A glutamate set among the leucines of a largely hydrophobic, helical surface is the most distinctive residue of this site. The target is known simply as a cytoplasmic protein, and the sequence here may be just one domain of it.

Target sequence: MFDAKIIKEAVNQTMPFGKYAGRKLLHLPEPYLVWFHQKGFPSGKLGEQLALMYEVKLNGLESMLAPLLDDQEKLINQYEK

The binder is an antibody Fv, which starts as: VH: QVQLQESGPGLVKPSETLSLTCTVSGFSLRGSFLHWVRQAPGKGLEWLGVIFPPEITRYNTPFTSRLTISVDTSKNQFSLKLSSVTAADTAVYYCARLHARDGDHWGQGTLVTVSS VL: EIVLTQSPDFQSVTPKEKVTITCRASQSVGKRLHWYQQKPDQSPKLLIKHASILESGIPSRFSGSGSGTDFTLTINSLEAEDAATYYCQQRLGNSFTFGQGTKLEIK

Computed backbone of the complex, before any changes:
């Protein structure tokens, strides 16, 4: 079940292993996500999150989800003052 | 089975609002990127916009002032409203789920004619 | 605003021949370029995703190549059923733009 909390969690999740460990999933390089698609995404929650980021990246829709990034809150707070 | 079906009036008068509904089955609207695309008779495809439910939207630049895309998850529907139409808005309108892993799924399309 | 220009606009082709359709983007789209086939009175059908990845169920005679601004769709041995209009589409940023289309007819 996708709700706003689950999507925000996926966007802010960091990669737990591999070449890009520590990088937020939304910022993983497109070729890396394409590689996962070809090899198969991991099972479980991380795999579902990576599959969502694959869809976002290949459809060019990163900017739709960027406002959900936690560091986006600093910029928003500047405007709201 | 993933299915999308457009519905709405086939004839709209100039200056009025074009309103279409896409009814879906076989997938959850939540977690989907849901698109509207149109094609004027004899012309190419034109992307109108996308919604990621419940309310995250992006619209093609020429349409930002006239276009609204919305979703009603309880009815398995998403909708398009295009205000202030002219003859240039005459087209076949498609709803679509553009999904790289599972492939694209398109409605059959519905012709909307803008005429006095 | 990214403009996609296809070439040629129209081509009449004999079965079994090789067909090449090009798409040029006004700025780099990386590999975020897709190819669609549309037959008369039908919805568009995805052929090639991400410049070169063949969509499931699409015959292997179709292939795509390129990156950045210059892309090619190739049909290696044309079949009669391939008569259609072909569109490239970019999916970069907040908009999806289609090329103007290439109409392919069978002699």
């Amino acid at each position: 079940m996708f709700d706003a909390k689950i999507i925000k969690e996926a966007v802010n999740q960091t990669m737990p292993f591999g070449k890009y460990a520590g990088r937020k999933l939304l910022h993983l390089p497109e070729p890396y996500l394409v590689w996962f698609h070809q090899k198969g995404f991991p099972s479980g929650k991380l795999g579902e999150q990576l599959a969502l980021m694959y869809e976002v990246k290949l459809n060019g829709l990163e900017s739709m989800l960027a406002p959900l990034l936690d560091d986006q809150e600093k910029l928003i707070n500047q405007y709201e003052k | 089975q993933v299915q999308l079906q457009e519905s709405g009036p086939g004839l709209v008068k100039p200056s009025e609002t074009l309103s279409l509904t896409c009814t879906v089955s076989g997938f959850s609207l939540r977690g989907s990127f849901l698109h509207w695309v149109r094609q004027a008779p004899g012309k190419g495809l034109e992307w109108l916009g996308v919604i990621f439910p419940p309310e995250i939207t992006r619209y093609n630049t020429p349409f930002t002032s006239r276009l609204t895309i919305s979703v009603d998850t309880s009815k398995n529907q998403f909708s398009l409203k295009l205000s202030s139409v002219t003859a240039a808005d005459t087209a076949v309108y498609y709803c679509a789920r553009l999904h790289a892993r599972d492939g694209d799924h398109w409605g059959q399309g519905t012709l909307v004619t803008v005429s006095s | 605003e990214i403009v996609l220009t296809q070439s040629p606009d129209f081509q009449s082709v004999t079965p079994k021949e090789k067909v090449t359709i090009t798409c040029r983007a006004s700025q780099s789209v990386g590999k975020r370029l897709h190819w669609y086939q549309q037959k008369p009175d039908q919805s568009p059908k995805l052929l090639i995703k991400h410049a070169s990845i063949l969509e499931s169920g699409i015959p292997s005679r179709f292939s795509g190549s390129g990156s950045g601004t210059d892309f090619t769709l190739t049909i290696n041995s044309l079949e009669a059923e391939d008569a259609a209009t072909y569109y490239c589409q970019q999916r970069l940023g907040n908009s999806f733009t289609f090329g103007q289309g290439t109409k392919l007819e069978i002699k």

All structures and outcomes below are computational predictions, not experimental measurements. Numbering runs sequentially along each chain, without an antibody numbering scheme. Binder residues are marked heavy-chain or light-chain, and all others are the target's. Each trial is compared with the parent sequence, meaning the best design so far.

At the start, CDR-H3 hydrogen bonds to that glutamate, Glu55. CDR-H1 and CDR-H2 cover hydrophobic residues including Ile7, Val56, Leu61 and Met64, while the light chain meets the more polar region around Glu30, Asn59 and Glu62.

Trial 1 changes light-chain Arg32 to Lys in CDR-L1. The arginine forms salt bridges with Glu30 and Glu62 and hydrogen bonds to the backbone of Lys57, whose positive charge lies close by. The variant scores about level with the parent sequence and is not kept. Lysine retains the Glu30 bridge and the backbone bond and touches Gly60, but the Glu62 bridge goes, as does a backbone bond between light-chain Arg91 and Gly60. Either positive side chain seems adequate here.

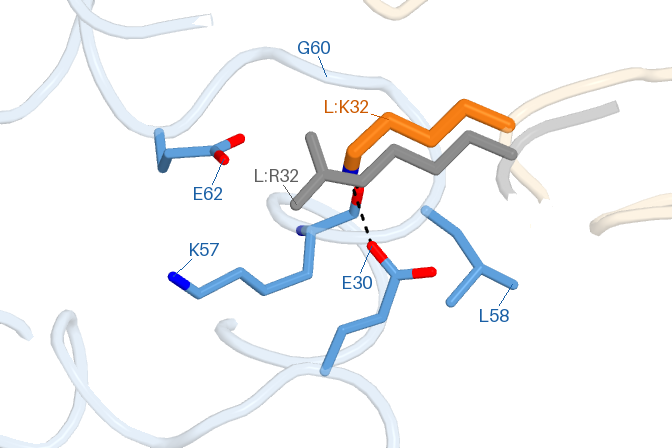
Light-chain Arg32 to Lys near Glu30, Lys57 and Glu62, with the old side chain gray, the new one orange and target residues blue. The close-ups each come from a single predicted structure, whose polar contacts are dashed; only those that persist from model to model count as bonds in the text.

Trial 2 pairs heavy-chain Thr57 to Val in CDR-H2 with light-chain Phe96 to Met in CDR-L3. The threonine only grazes Met64, while the phenylalanine rests against Asn59 and Leu61. Predicted affinity hardly moves, so the parent sequence stays. Valine is just as peripheral, and methionine keeps Asn59 but loses Leu61. Heavy-chain Val50 picks up Leu61, which may compensate.

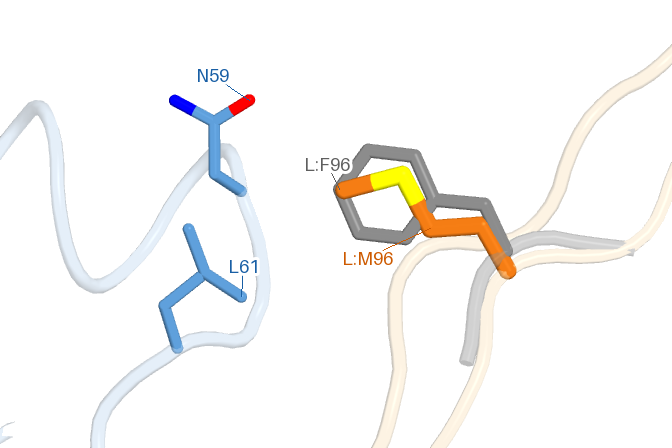
Light-chain Phe96 to Met, with target Asn59 and Leu61.

Trial 3 combines heavy-chain Gly31 to Phe in CDR-H1 with light-chain Phe96 to Trp. The glycine scarcely reaches Phe2, and the light-chain phenylalanine contacts Asn59 and Leu61. Predicted affinity rises, and both substitutions are carried forward. The new heavy-chain ring lies against Ile6, Ile7, Glu48 and Leu52, covering mostly nonpolar surface that glycine cannot. Tryptophan keeps both earlier contacts and adds a hydrogen bond to the Asn59 backbone, presumably through its indole NH. Either gain could contribute, and this trial cannot separate them.

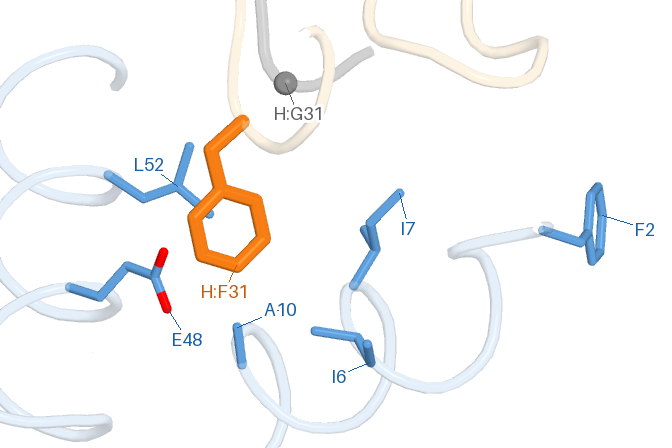
Heavy-chain Gly31 to Phe, with target Phe2, Ile6, Ile7, Glu48 and Leu52.

Trial 4 takes heavy-chain Phe31 to Tyr, adding a hydroxyl to the ring that meets Ile6, Ile7, Glu48 and Leu52. The substitution is predicted to be harmless but offers no gain, and phenylalanine stays. Tyrosine holds Ile6 and Leu52, though CDR-H2 loses contacts with Leu65 and Leu68. An aromatic ring over Ile6 and Leu52 may supply most of what this position offers.

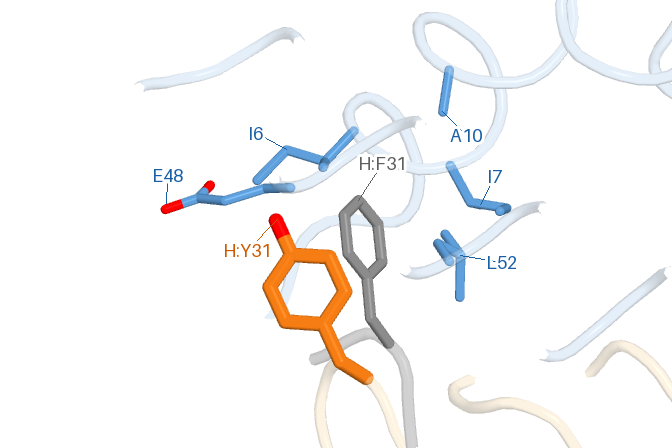
Heavy-chain Phe31 to Tyr, with target Ile6, Ile7, Ala10, Glu48 and Leu52.

Trial 5 makes two CDR-H2 substitutions, heavy-chain Phe52 to Trp and heavy-chain Arg58 to Thr. The phenylalanine sits among Ile7, Leu52 and Leu65. The arginine lies along Leu61 and Met64 and hydrogen bonds to Ser63 and the Gly60 backbone. This pair scores far below the parent sequence and is dropped. Tryptophan reaches the same residues as before, whereas threonine loses the hydrogen bonds and only brushes Met64. Losing arginine is the more visible explanation, but the bulkier ring may also disturb CDR-H1, which sheds contacts too.

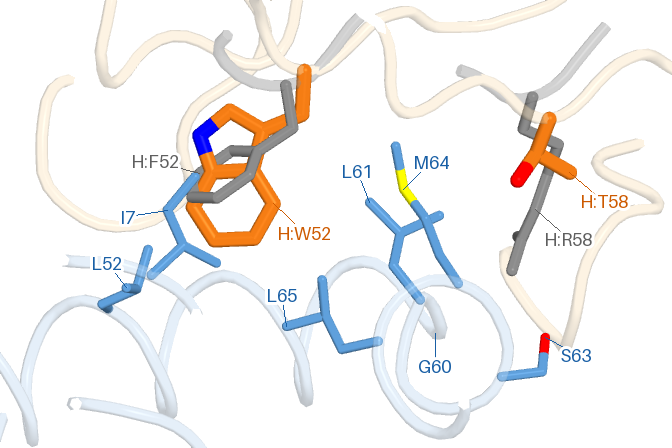
Heavy-chain Phe52 to Trp and heavy-chain Arg58 to Thr, with target Ile7, Leu52, Gly60, Ser63 and Met64.

Trial 6 changes heavy-chain Pro54 to Leu in CDR-H2, where the proline touches Phe2. This is expected to enhance affinity, and it joins the parent sequence. Leucine contacts Ala4 and Ile7 instead, and neighbouring heavy-chain Pro53 now meets Ile7 as well. The longer aliphatic side chain probably fits the target's N-terminal helix more closely.

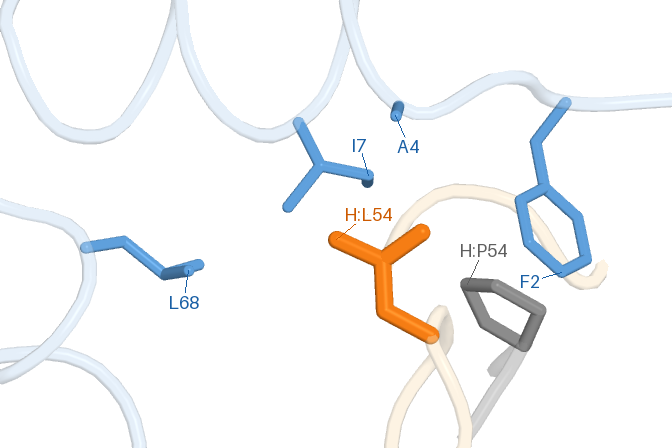
Heavy-chain Pro54 to Leu, with target Phe2, Ala4, Ile7 and Leu68.

Trial 7 moves to CDR-H3 with heavy-chain Arg101 to Leu. The arginine stretches across His37, Phe41, Ala51 and Tyr54, and its backbone hydrogen bonds to Glu55. Predicted affinity falls, so leucine is not adopted. It keeps His37, Phe41 and Ala51 but misses Tyr54, and both it and heavy-chain Ala100 lose their backbone bonds to Glu55. A long, positively charged side chain may suit these aromatic rings better and help hold the loop against the glutamate.

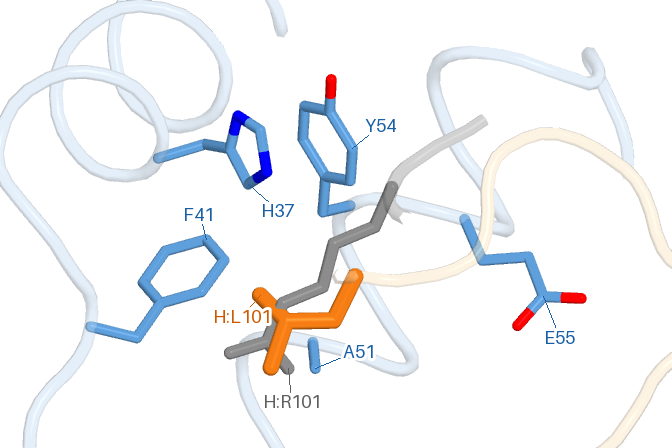
Heavy-chain Arg101 to Leu, with target His37, Phe41, Ala51, Tyr54 and Glu55.

Trial 8 couples heavy-chain Phe33 to Glu in CDR-H1 with light-chain Arg91 to Lys in CDR-L3. The phenylalanine is central, touching Leu52, Glu55, Val56, Leu61 and Met64, and the arginine hydrogen bonds to Asn59 and, backbone to backbone, to Gly60. The pair is predicted to destabilize the complex severely and is discarded. The binder cannot be placed reliably, so there are no new contacts to interpret. Burying a carboxylate among hydrophobic residues and beside Glu55 is plausibly costly, although the lysine may share the blame.

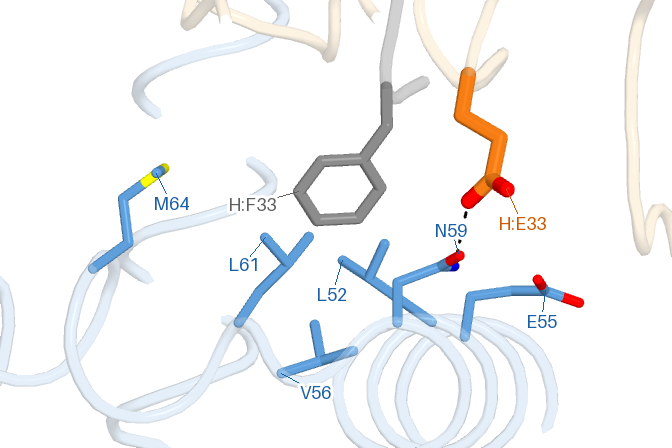
Heavy-chain Phe33 to Glu, with target Leu52, Glu55, Val56, Leu61 and Met64.

Trial 9 introduces heavy-chain Phe31 to Ile and heavy-chain Ile56 to Phe. In the parent sequence, the ring covers Ile6, Ile7, Ala10, Glu48 and Leu52, while the CDR-H2 isoleucine touches Met64 and Leu68. Predicted affinity falls sharply, and neither is kept. The new isoleucine only skims Ile6 and Leu52, the new phenylalanine misses Leu68, and heavy-chain Phe33 loses Leu52 and Met64. Poorer hydrophobic packing is the likely cause, with either substitution possibly responsible.

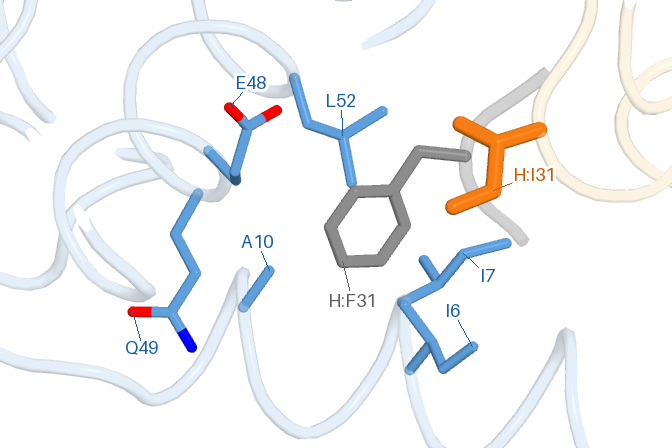
Heavy-chain Phe31 to Ile, with target Ile6, Ile7, Ala10, Glu48 and Leu52.

Trial 10 changes heavy-chain His99 to Leu in CDR-H3, where the histidine leans on Glu55. Affinity is expected to stay about the same, and histidine remains. Leucine contacts Leu58 and Asn59 instead. Heavy-chain Arg97 gains a salt bridge to Glu55 and heavy-chain Leu98 a backbone bond to Asn59, while heavy-chain Ala100 loses its bond to Glu55. The gains and losses appear to cancel.

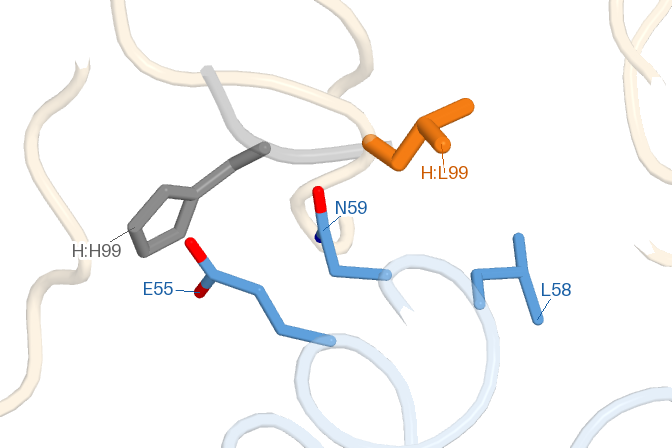
Heavy-chain His99 to Leu, with target Glu55, Leu58 and Asn59.

Trial 11 joins heavy-chain His99 to Met with light-chain Trp96 to Asp. The histidine touches Glu55, and the tryptophan covers Asn59 and Leu61 while bonding to the Asn59 backbone. Together these are predicted to be very harmful, and the parent sequence stands. Methionine still meets Glu55, but aspartate finds no lasting contact with the target. That points toward the exchange of a large ring for a small charged group, though it is not tested alone.

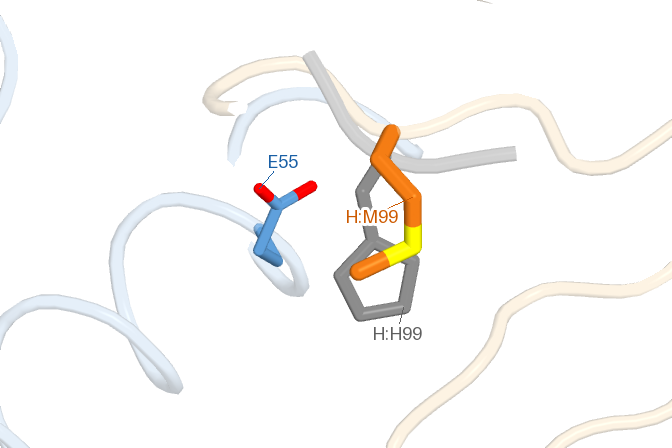
Heavy-chain His99 to Met, with target Glu55.

Trial 12 is heavy-chain Phe52 to Tyr, at the ring surrounded by Ile7, Leu52 and Leu65. It scores far below the parent sequence and is set aside. Tyrosine keeps Ile7 and Leu52 but loses Leu65, and heavy-chain Phe31 comes away from Ile7 and Ala10. The same hydroxyl is tolerated at heavy-chain position 31, so this spot is probably tighter and less able to accommodate a polar group.

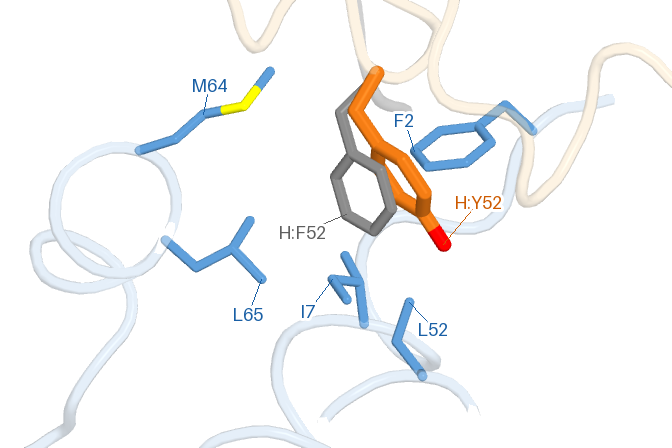
Heavy-chain Phe52 to Tyr, with target Ile7, Leu52, Met64 and Leu65.

Trial 13 alters adjacent CDR-H3 residues, heavy-chain Ala100 to Ile and heavy-chain Arg101 to Lys. The alanine touches Leu58, the arginine spans His37, Phe41, Ala51 and Tyr54, and both backbones bond to Glu55. The pair is predicted to stabilize the complex, and both enter the parent sequence. Isoleucine adds Tyr54 and Asn59, lysine reproduces the arginine's contacts, and the Glu55 bonds survive. The extra packing is a plausible source of the gain, but a contribution from lysine cannot be excluded.

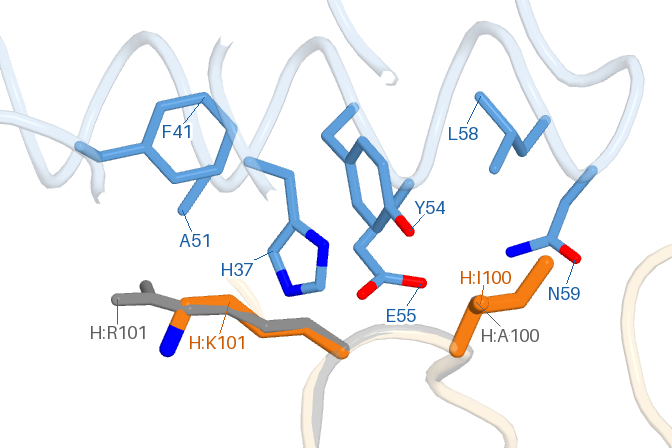
Heavy-chain Ala100 to Ile and heavy-chain Arg101 to Lys, with target His37, Phe41, Tyr54, Glu55 and Leu58.

Trial 14 brings together heavy-chain Arg58 to Trp and heavy-chain His99 to Asn. The arginine bonds to Gly60 and Ser63 while lying over Leu61 and Met64, and the histidine contacts Glu55. This is expected to reduce affinity greatly, and both are dropped. Tryptophan meets Met64 and Pro67 without those hydrogen bonds, and asparagine hardly reaches Glu55 or Asn59. The binder also shifts, taking heavy-chain Phe31 off Ile6 and Ile7. The arginine may help set the binding orientation, although the asparagine could matter too.

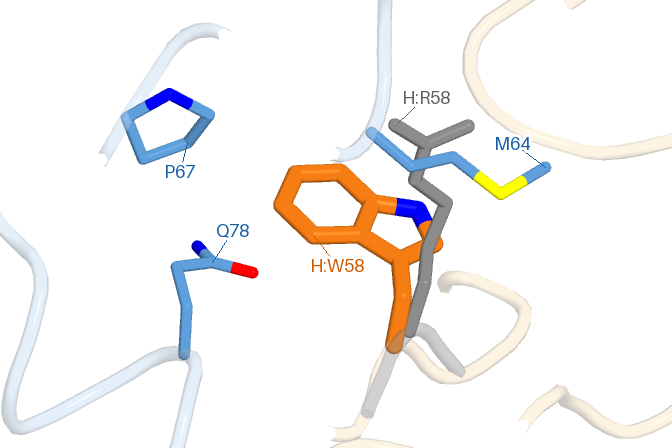
Heavy-chain Arg58 to Trp, with the old binder overlaid on the new pose and target Met64, Pro67 and Gln78.

Trial 15 combines heavy-chain Phe31 to Ser with heavy-chain Phe52 to Tyr. Both rings touch Ile7 and Leu52, with the first also covering Ile6, Ala10 and Glu48 and the second Leu65. Predicted affinity falls steeply, leaving the parent sequence in place. Serine makes no consistent contact, tyrosine again misses Leu65, and heavy-chain Leu54 loses Ala4. Since this tyrosine is very costly alone in trial 12, the serine's share is uncertain.

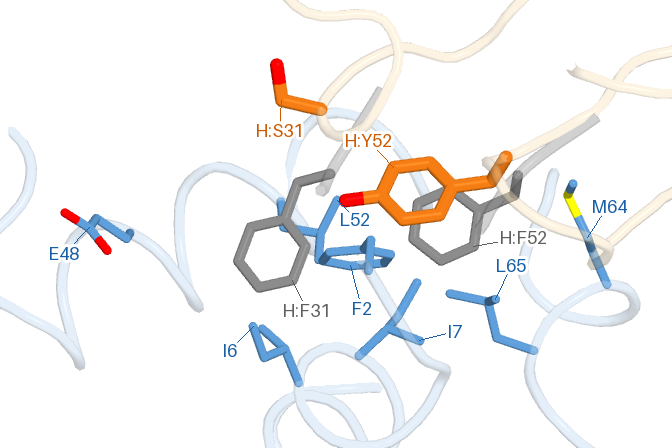
Heavy-chain Phe31 to Ser and heavy-chain Phe52 to Tyr, with target Ile6, Ile7, Glu48, Leu52 and Leu65.

Trial 16 tries heavy-chain Leu54 to Met with heavy-chain Lys101 to Val. The leucine rests on Ala4 and Ile7, and the lysine on His37, Phe41, Ala51 and Tyr54. The variant scores below the parent sequence and is not retained. Methionine keeps the leucine's contacts and adds Leu68. Valine holds Tyr54 and the Glu55 bond but loses His37, Phe41 and Ala51, and light-chain Arg32 loses its Glu62 bridge. Valine's short reach is the likelier problem, in keeping with trial 7.

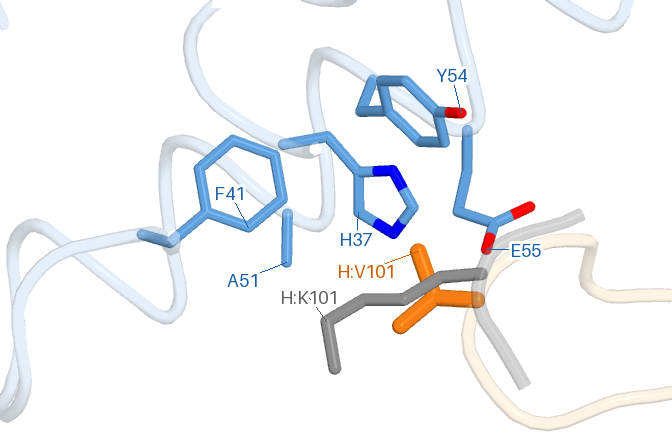
Heavy-chain Lys101 to Val, with target His37, Phe41, Ala51, Tyr54 and Glu55.

Trial 17 pairs heavy-chain His99 to Tyr with light-chain Arg91 to Lys. The histidine sits against Glu55, and the arginine bonds to Asn59 and the Gly60 backbone. The combination is predicted to be strongly harmful and is rejected. Tyrosine keeps Glu55 and lysine keeps Asn59, but the Gly60 bond disappears, and heavy-chain Phe33 and heavy-chain Phe52 both lose Leu52. The Gly60 bond also goes in trial 1 without penalty, so loosened packing may matter more. The contacts do not fully explain so large a drop.

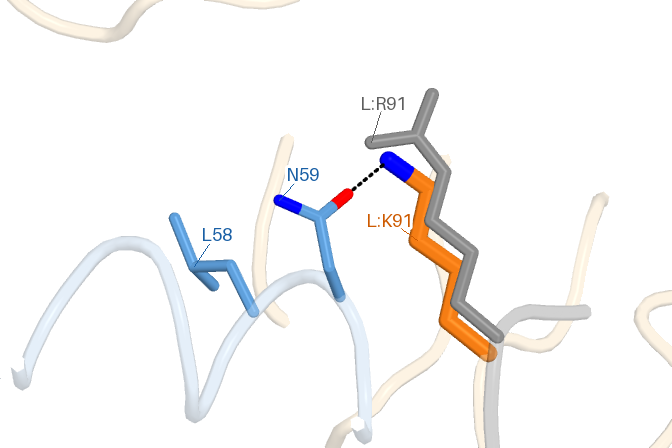
Light-chain Arg91 to Lys, with target Leu58 and Asn59.

The best design overall comes from trial 13 and scores far above the start, with a confidently predicted interface. Its heavy-chain substitutions are Gly31 to Phe, Pro54 to Leu, Ala100 to Ile and Arg101 to Lys, and its light-chain substitution is Phe96 to Trp.

Final sequence: VH: QVQLQESGPGLVKPSETLSLTCTVSGFSLRFSFLHWVRQAPGKGLEWLGVIFPLEITRYNTPFTSRLTISVDTSKNQFSLKLSSVTAADTAVYYCARLHIKDGDHWGQGTLVTVSS VL: EIVLTQSPDFQSVTPKEKVTITCRASQSVGKRLHWYQQKPDQSPKLLIKHASILESGIPSRFSGSGSGTDFTLTINSLEAEDAATYYCQQRLGNSWTFGQGTKLEIK

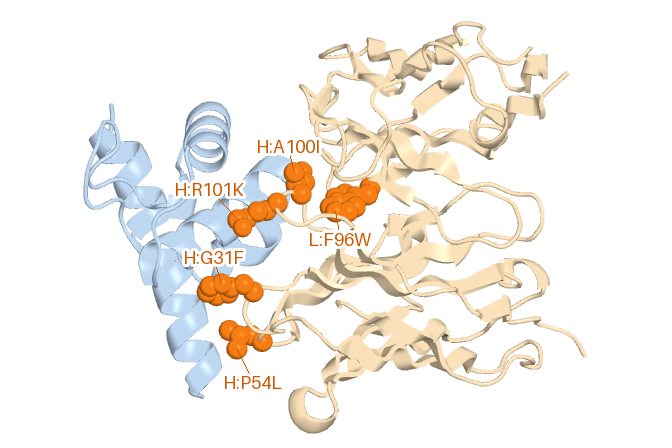
The whole final complex, with the target pale blue, the binder pale orange and side chains that differ from the start as orange spheres.

For this target, the predictions favor close hydrophobic coverage of Ile6, Ile7, Leu52, Leu61 and Met64. That means Phe or Tyr at heavy-chain 31, Phe at heavy-chain 33 and 52, and an aliphatic side chain such as Leu at heavy-chain 54. Around Glu55, they favor backbone hydrogen bonds from CDR-H3, with Ile at heavy-chain 100 and a long cation, Lys or Arg, at heavy-chain 101. Along the stretch from Asn59 to Ser63, the preferred residues both pack and hydrogen bond: Arg at heavy-chain 58, Arg at light-chain 91 and Trp at light-chain 96. Light-chain 32 accepts Arg or Lys opposite Glu30, and heavy-chain 99 accepts His or Leu.

The clearest things to avoid, each tested alone, are Tyr at heavy-chain 52 and Leu at heavy-chain 101. With less certainty, the paired substitutions also argue against acidic residues at heavy-chain 33 or light-chain 96, nonaromatic residues at heavy-chain 31, a short side chain at heavy-chain 101, and replacing the arginine at heavy-chain 58 or light-chain 91.